Q: How does a binder hold a surface that offers mostly small, polar side chains and exposed backbone, with little grease to bury? That is the problem posed by this DUF2190 family protein from Bacteria, whose sequence here may be one domain of a longer chain.
The target sequence is: MATNFVQEGKTLDYTASGADVASGEFVVVGILGGVAKTAIADGKTGAVCISGVFSVAKASGAVTQGAKLYWNSSNSNLTTTASGNTLVGVAAAAAASGDATVKILLNVGL
The binder is a nanobody of 118 residues, numbered sequentially along the chain, and its starting sequence is: EVQLVESGGGLVQAGGSLRLSCAASGSFSDVDVNRWYRQAPGKQRELVASIDNDGDTAYVDSVKGRFTISRDNAENTLYLQMNSLKPEDTAVYYCWDKYRSSPGGGYWGQGTQVTVSS

Predicted starting complex, target first:
Amino acid sequence: MATNFVQEGKTLDYTASGADVASGEFVVVGILGGVAKTAIADGKTGAVCISGVFSVAKASGAVTQGAKLYWNSSNSNLTTTASGNTLVGVAAAAAASGDATVKILLNVGL
Amino acid sequence: EVQLVESGGGLVQAGGSLRLSCAASGSFSDVDVNRWYRQAPGKQRELVASIDNDGDTAYVDSVKGRFTISRDNAENTLYLQMNSLKPEDTAVYYCWDKYRSSPGGGYWGQGTQVTVSS
């Protein structure tokens, strides 16, 4: 066992600021996408998942499997449009234009 | 600060209909996106439907063709018309609004219970 091991790196501690974070809500931690494991009240710290596949709100438009997905903070959704948005992973499965969500594989392809 | 109040939940038999309302204290002229979420016992909160300020709507597969999201900009009220209800639709339903002027995430309502009996 390496003596400098700290943790598996599948979650990070995240401190909510400016608003409450609901369980399952998407957040950005620097360049990383994350999904809150639990509700996190404003000013409190909770765990955010930074690996795995999650269903997250998406912008209109079809998404192909493996497409890059960017977080649009203004609309609080994932989009395939890079400009003005933060790359947070890739589509784990295709999604139709009118689908409300897409499955994102977090933090792959960054 | 914006407050959201859901109403219209209740007990209904399978195959029935309910219309949920969410009255907002903030103006929909400043809203980028409105959404309905739901949370069933023992499950995480999931997106149900969304509508943006251009009127574009989106739904999850489990509710397509049965649920309709709409909003009334004059009354600052979000609606969810739920038809052909199934026991699997039993959950607390929450509205969520994202305002252009808000620096953080969106605002949540307190939730309204929908129970669909078989």
């Amino acid at each position: 066992m390496a003596t400098n091991f700290v943790q598996e790196g599948k979650t990070l501690d995240y401190t909510a600021s400016g608003a409450d974070v609901a369980s399952g809500e998407f957040v950005v931690v620097g360049i990383l996408g994350g999904v809150a494991k639990t509700a996190i009240a404003d000013g409190k710290t909770g765990a955010v998942c930074i690996s795995g596949v999650f269903s997250v709100a998406k912008a209109s438009g079809a998404v192909t499997q493996g497409a890059k997905l960017y977080w649009n903070s203004s609309n609080s959704n994932l989009t395939t449009t890079a400009s003005g948005n933060t790359l947070v992973g890739v589509a784990a499965a295709a999604a139709a234009s009118g689908d409300a969500t897409v499955k994102i594989l977090l933090n792959v392809g960054l | 600060e914006v407050q959201l109040v859901e109403s219209g939940g209740g007990l209904v038999q399978a195959g029935g209909s309910l219309r949920l309302s969410c009255a907002a204290s903030g103006s929909f002229s400043d809203v980028d996106v409105n959404r309905w979420y739901r949370q069933a016992p023992g499950k995480q909160r999931e997106l149900v439907a969304s509508i943006d300020n251009d009127g574009d709507t989106a739904y999850v597969d489990s509710v397509k063709g049965r649920f309709t999201i709409s909003r009334d900009n004059a009354e600052n009220t979000l609606y969810l018309q739920m038809n052909s209800l199934k026991p699997e639709d039993t959950a607390v339903y929450y509205c969520w609004d994202k305002y252009r002027s808000s620096p953080g995430g969106g605002y949540w309502g307190q939730g309204t219970q929908v129970t669909v009996s078989s």

A: It has to combine hydrogen bonds to backbone, close packing against small residues, and well-placed charge. On the target, the site gathers serines, alanines, a glycine and Asn75, with Asp99 as a prominent negative charge. On the binder, Arg35 in CDR1 hydrogen-bonds the backbone of Asn75 and Ser76, Trp96 in CDR3 packs on Ser76, and framework Lys64 forms a salt bridge with Asp99. The structures and the binding outcomes discussed here are all computed by a model; none is a laboratory measurement.

Q: What is the net effect on predicted binding when the parent sequence is altered to give the R35K variant, in CDR1?

A: A net loss in predicted binding, so Arg35 stays. In the parent sequence, Arg35 hydrogen-bonds the backbone of the target's Asn75 and Ser76 and packs on Ser76. With Lys35 the model no longer settles on a trustworthy placement, so no replacement contacts can be read. Lysine keeps the positive charge, which suggests that charge alone is not enough; arginine's larger head group, able to form more hydrogen bonds, probably matters.

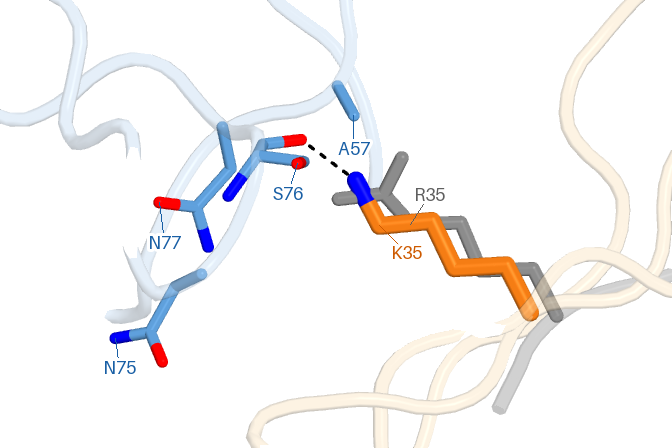
Close-up of R35K, with the old side chain in gray, the new one in orange and the target's Ala57, Asn75, Ser76 and Asn77 in blue. In every panel, a dashed line is a polar contact in that particular model; the text follows the consensus of the predictions, so the two can differ.

Q: Is R35H a favourable change for predicted binding to the target?

A: No, unfavourable; the prediction is again plainly worse, and the parent sequence is unchanged. The same Arg35 contacts with Asn75 and Ser76 are at stake, and the model gives no reliable arrangement for His35. Histidine is shorter and has less hydrogen-bonding capacity than arginine, a likely reason that also fits the lysine result.

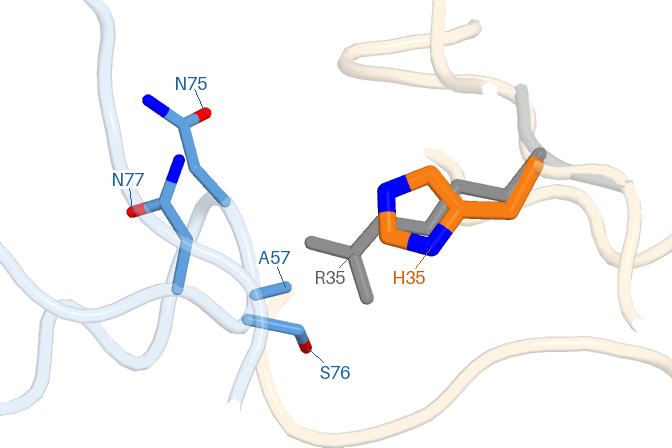
Close-up of R35H, with the variant laid onto the parent's pose and the target's Ala57, Asn75, Ser76 and Asn77 shown.

Q: Does V33G, also in CDR1, leave predicted binding intact?

A: No, it is predicted to impair binding, and Val33 is kept. Val33 packs on the target's Asn75. Glycine has no side chain to do that, and the model's placement of the variant becomes uncertain. The simplest inference is that the lost valine surface matters, even though the residue it meets is polar.

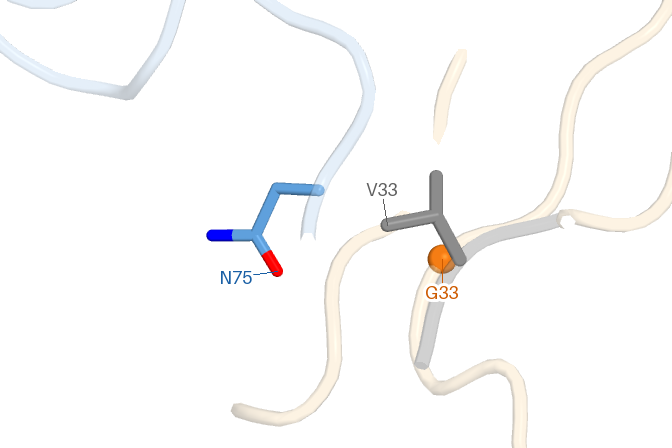
Close-up of V33G beside the target's Asn75.

Q: What is the net effect on predicted binding of the Y59N variant, at the end of CDR2?

A: A net loss in predicted binding, so the parent sequence keeps Tyr59. Here the contacts do not settle the reason. Tyr59 meets the target's Gly98 and Ala100 through backbone-to-backbone hydrogen bonds, which a side-chain swap does not directly remove. Yet the model cannot place the Asn59 variant with confidence. Perhaps the large aromatic ring helps to support this stretch of the binder, but that remains a guess.

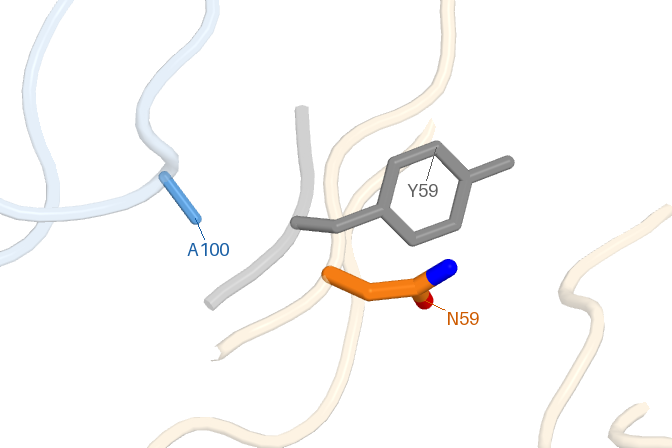
Close-up of Y59N near the target's Ala100.

Q: Is D54Q, in CDR2, a favourable change for predicted binding?

A: Yes, favourable: the prediction is plainly better, and Gln54 is carried into the parent sequence. Neither Asp54 nor Gln54 holds a steady contact with the target. The visible difference is nearby, where the binder's Asp56 now packs on the target's Ser60. The swap also removes a negative charge from a binder that faces Asp99, which may help, but the contacts do not prove it.

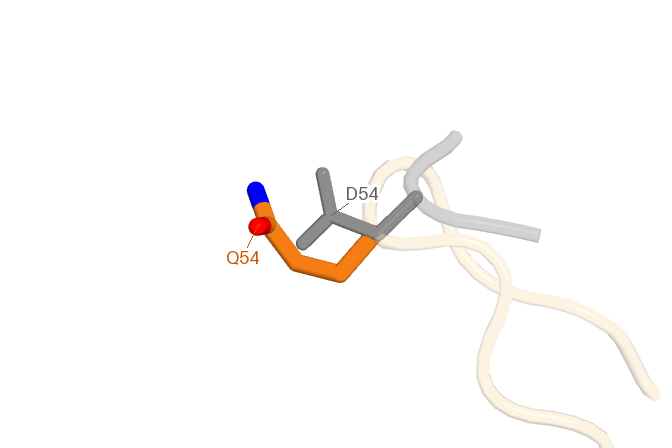
Close-up of D54Q, with no target residue near enough to be drawn.

Q: With Gln54 in place, does A58N leave predicted binding intact?

A: No, it is predicted to impair binding severely, so Ala58 stays. This CDR2 alanine packs on the target's Ala100, one small nonpolar side chain against another. For Asn58 the model finds no dependable fit. Asparagine is both bulkier and polar, and either property could be unwelcome here.

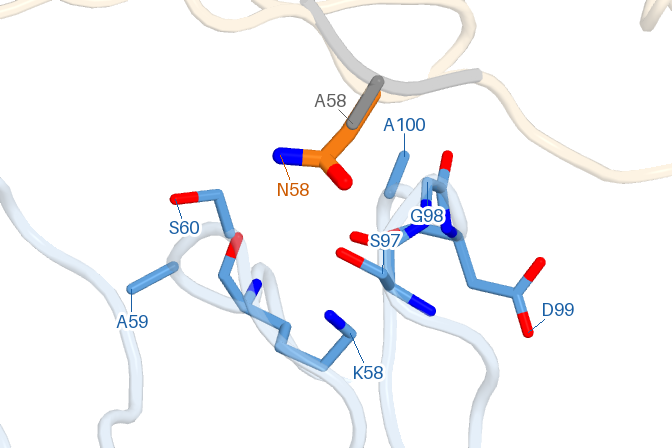
Close-up of A58N, with the variant laid onto the parent's pose near the target's Lys58, Ala59, Ser60, Ser97, Gly98, Asp99 and Ala100.

Q: What is the net effect on predicted binding of A58D at the same position?

A: A large net loss in predicted binding, and the parent sequence is again unchanged. The alanine packing against Ala100 is what the swap puts at risk, and the modelled position of Asp58 is not reliable. A negative charge near the target's Asp99 could add to the trouble. It cannot be the whole story, though, because uncharged asparagine also fares very badly.

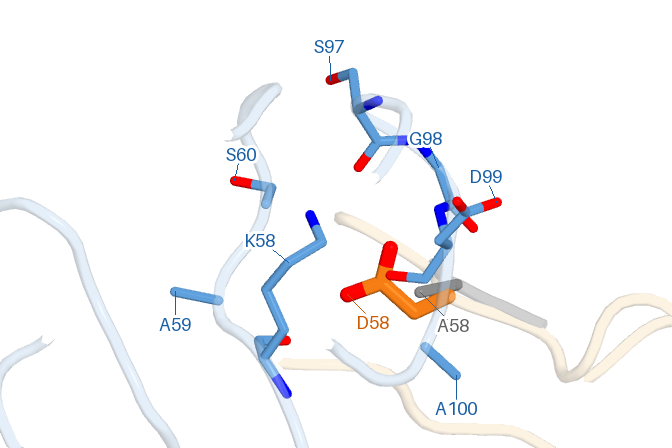
Close-up of A58D, with the variant laid onto the parent's pose near the target's Lys58, Ala59, Ser60, Ser97, Gly98, Asp99 and Ala100.

Q: Is K98Y, in CDR3, a favourable change for predicted binding?

A: No, strongly unfavourable by prediction, and Lys98 is retained. Lys98 reaches into the serine-rich loop of the target: it hydrogen-bonds the backbone of Ser73, packs on Ser74 and hydrogen-bonds Ser76. The variant's pose is too uncertain to show what Tyr98 does instead. Tyrosine lacks lysine's flexible, positively charged chain, which is probably what serves this polar patch.

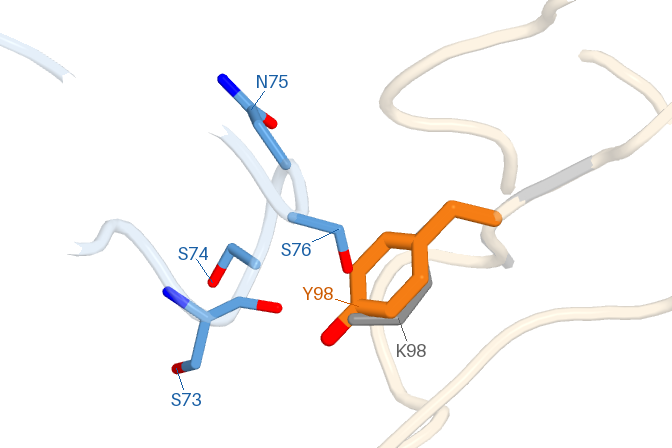
Close-up of K98Y, with the variant laid onto the parent's pose near the target's Ser73, Ser74, Asn75 and Ser76.

Q: Does W96Y, which trades one CDR3 aromatic for another, leave predicted binding intact?

A: No, it is predicted to impair binding by a large margin, so Trp96 remains. Trp96 packs on the target's Ser76, and with Tyr96 the model loses its confident placement. Tyrosine is still aromatic, so an aromatic ring by itself does not seem sufficient; tryptophan's greater size is the likelier need.

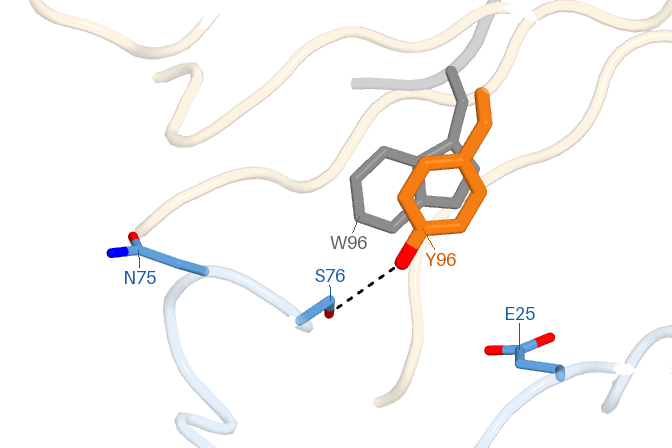
Close-up of W96Y near the target's Glu25, Asn75 and Ser76.

Q: What is the net effect on predicted binding of the W96Q variant?

A: A large net loss in predicted binding, and the parent sequence still has Trp96. Glutamine is polar, like the serine it would face, but it is much smaller than tryptophan and has no ring. No trustworthy pose emerges for it. Together with the tyrosine result, this suggests that broad packing on Ser76 counts for more than matching its polarity.

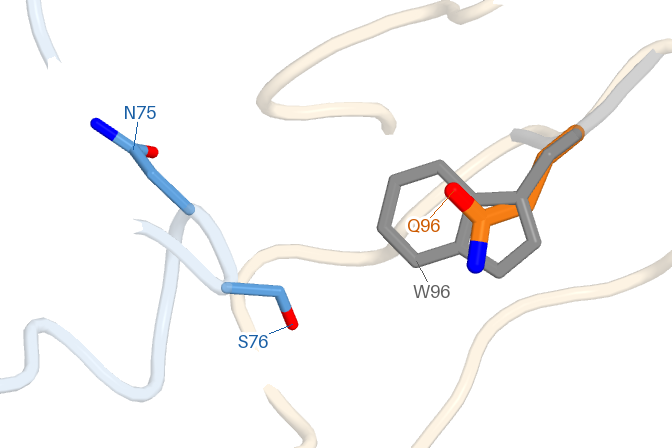
Close-up of W96Q, with the variant laid onto the parent's pose near the target's Asn75 and Ser76.

Q: Is Y99R, next to Lys98 in CDR3, a favourable change for predicted binding?

A: Yes, favourable: predicted binding is plainly better, and Arg99 joins Gln54 in the parent sequence. Tyr99 has no steady contact with the target, and Arg99 makes only a slight one, with Ser74. That is thin evidence for an improvement of this size. The added positive charge may suit the site, but the contacts leave the cause open.

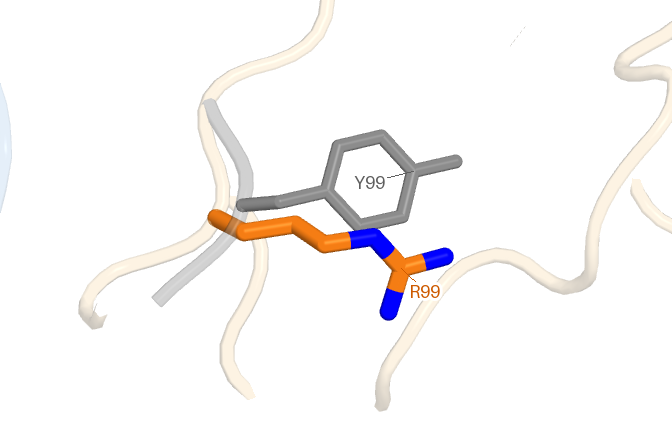
Close-up of Y99R, with no target residue near enough to be drawn.

Q: Does A58S, a much smaller step away from alanine, leave predicted binding intact?

A: No, it is predicted to impair binding badly, and Ala58 stays. In the current parent sequence, Ala58 packs on both Gly98 and Ala100 of the target. Serine is only slightly larger than alanine, yet the model again has no confidence in the variant's pose. Since serine, asparagine and aspartate all add polarity here, a preference for a nonpolar side chain is a reasonable inference.

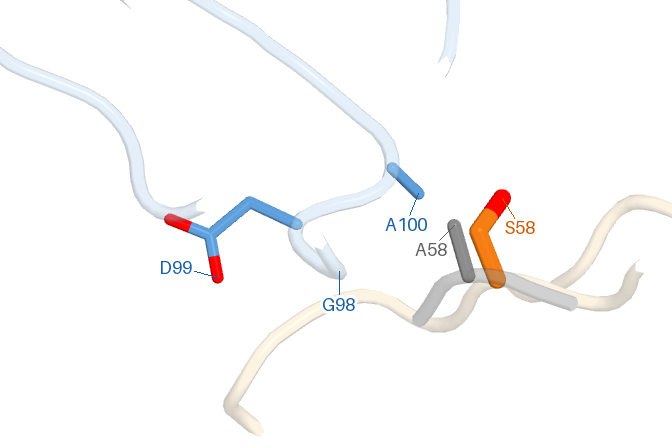
Close-up of A58S near the target's Gly98, Asp99 and Ala100.

Q: What is the net effect on predicted binding of A58D, now that the parent sequence carries Gln54 and Arg99?

A: A large net loss in predicted binding, as in the earlier background, so nothing is carried forward. The packing of Ala58 on Gly98 and Ala100 is again what is at stake, and Asp58 has no reliable modelled position. The two newer swaps do not make aspartate tolerable, which fits a spot that disfavours polar side chains.

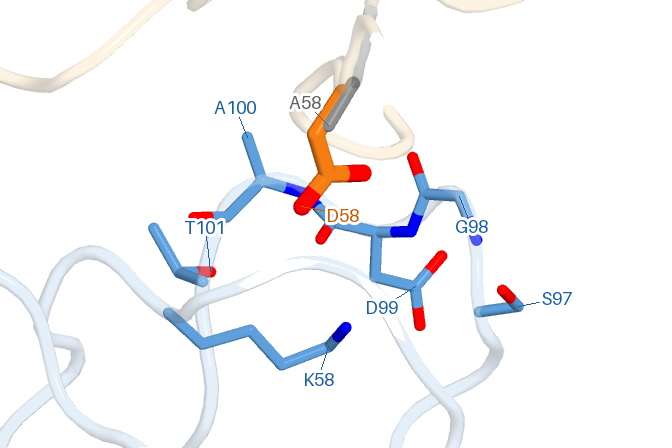
Close-up of A58D in the newer parent, with the variant laid onto the parent's pose near the target's Lys58, Ser97, Gly98, Asp99, Ala100 and Thr101.

Q: Is D32N, in CDR1, a favourable change for predicted binding?

A: Yes, favourable: the prediction is plainly better, and Asn32 enters the parent sequence. Asp32 has no steady contact with the target, whereas the Asn32 side chain hydrogen-bonds the backbone of Ser74. Elsewhere, the binder's Lys98 now packs on Asn75 and hydrogen-bonds Ser76. A neutral amide probably suits this polar loop better than a negative charge does.

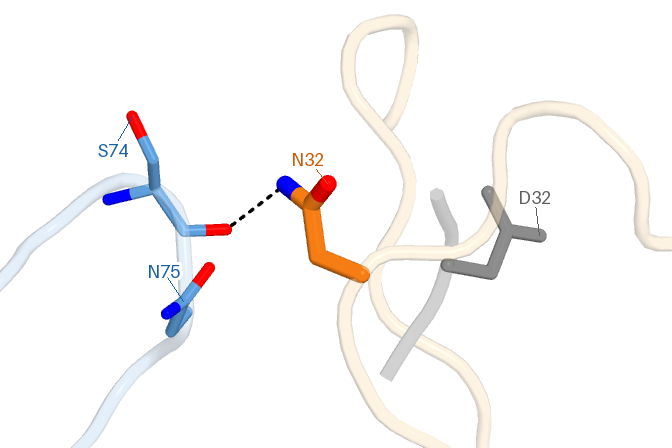
Close-up of D32N near the target's Ser74 and Asn75.

Q: Does D52S, in CDR2, leave predicted binding intact?

A: Yes, essentially untouched by prediction; with no gain, the parent sequence keeps Asp52. Asp52 makes only a marginal contact with the target's Ser60, and Ser52 makes no steady one. Meanwhile, the binder's Asn32 picks up a hydrogen bond to Asn75. These small changes may offset each other. The result also shows that removing a negative charge does not always help.

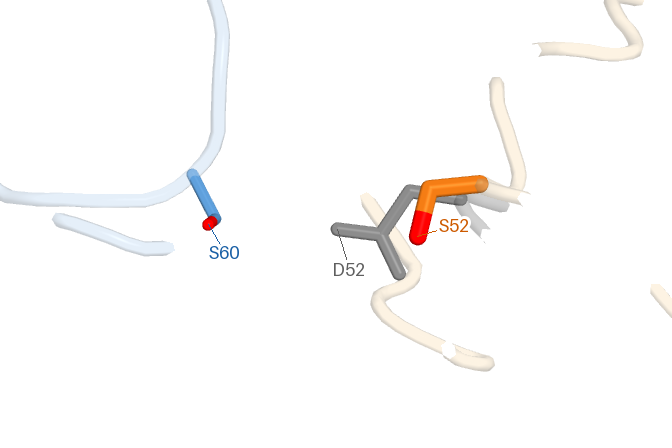
Close-up of D52S near the target's Ser60.

Q: What is the net effect on predicted binding of the K98L variant?

A: A large net loss in predicted binding, so Lys98 stays. In the parent sequence, Lys98 hydrogen-bonds the backbone of Ser73, packs on Ser74 and Asn75, and hydrogen-bonds Ser76. Leu98 packs on Ala57 and Asn77 instead, and the whole binder sits differently. Leucine is uncharged and cannot hydrogen-bond through its side chain, a likely reason for losing the original arrangement.

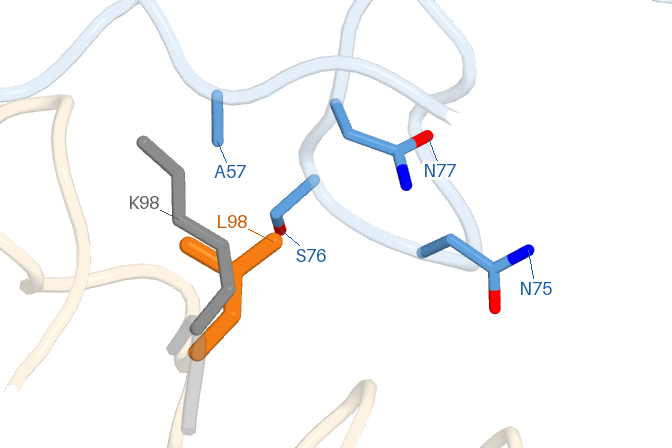
Close-up of K98L, with the old binder laid onto the new pose and the target's Ala57, Asn75, Ser76 and Asn77 shown.

Q: Which design is the overall best, then?

A: The parent sequence as it now stands, D32N/D54Q/Y99R relative to the start. Its predicted binding is far better than the starting design's, and its modelled interface is confident.
The final sequence is: EVQLVESGGGLVQAGGSLRLSCAASGSFSDVNVNRWYRQAPGKQRELVASIDNQGDTAYVDSVKGRFTISRDNAENTLYLQMNSLKPEDTAVYYCWDKRRSSPGGGYWGQGTQVTVSS

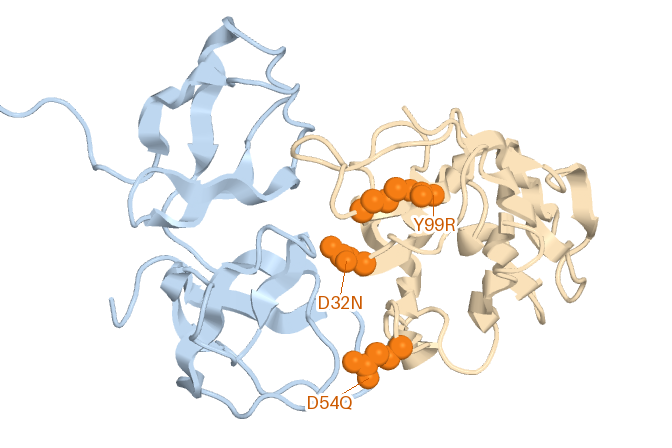
The whole final complex, with the target in pale blue, the binder in pale orange and the side chains that differ from the start as orange spheres.

Q: What does this target want from a binder?

A: The predictions favor a binder that reads the target's backbone and packs closely on its small residues. Position 35 wants arginine, since neither lysine nor histidine substitutes for it against Asn75 and Ser76. Position 98 wants lysine for the stretch from Ser73 to Ser76; tyrosine and leucine both fare far worse. Position 96 wants the full bulk of tryptophan on Ser76, and position 33 favors valine over glycine against Asn75.

Position 58 calls for a small, nonpolar residue beside Gly98 and Ala100. Alanine serves, while serine, asparagine and aspartate are all strongly disfavoured. Tyrosine is preferred to asparagine at position 59, for reasons the contacts leave unclear. Lys64 pairs with Asp99 throughout, though no swap tests it.

Around this core, asparagine at 32, glutamine at 54 and arginine at 99 are each predicted to help. All three make the binder less negative or more positive, a trend worth considering but not a rule, since D52S changes nothing. What to avoid is clearer: polar groups at 58, and shrinking or replacing the side chains at 35, 96 and 98.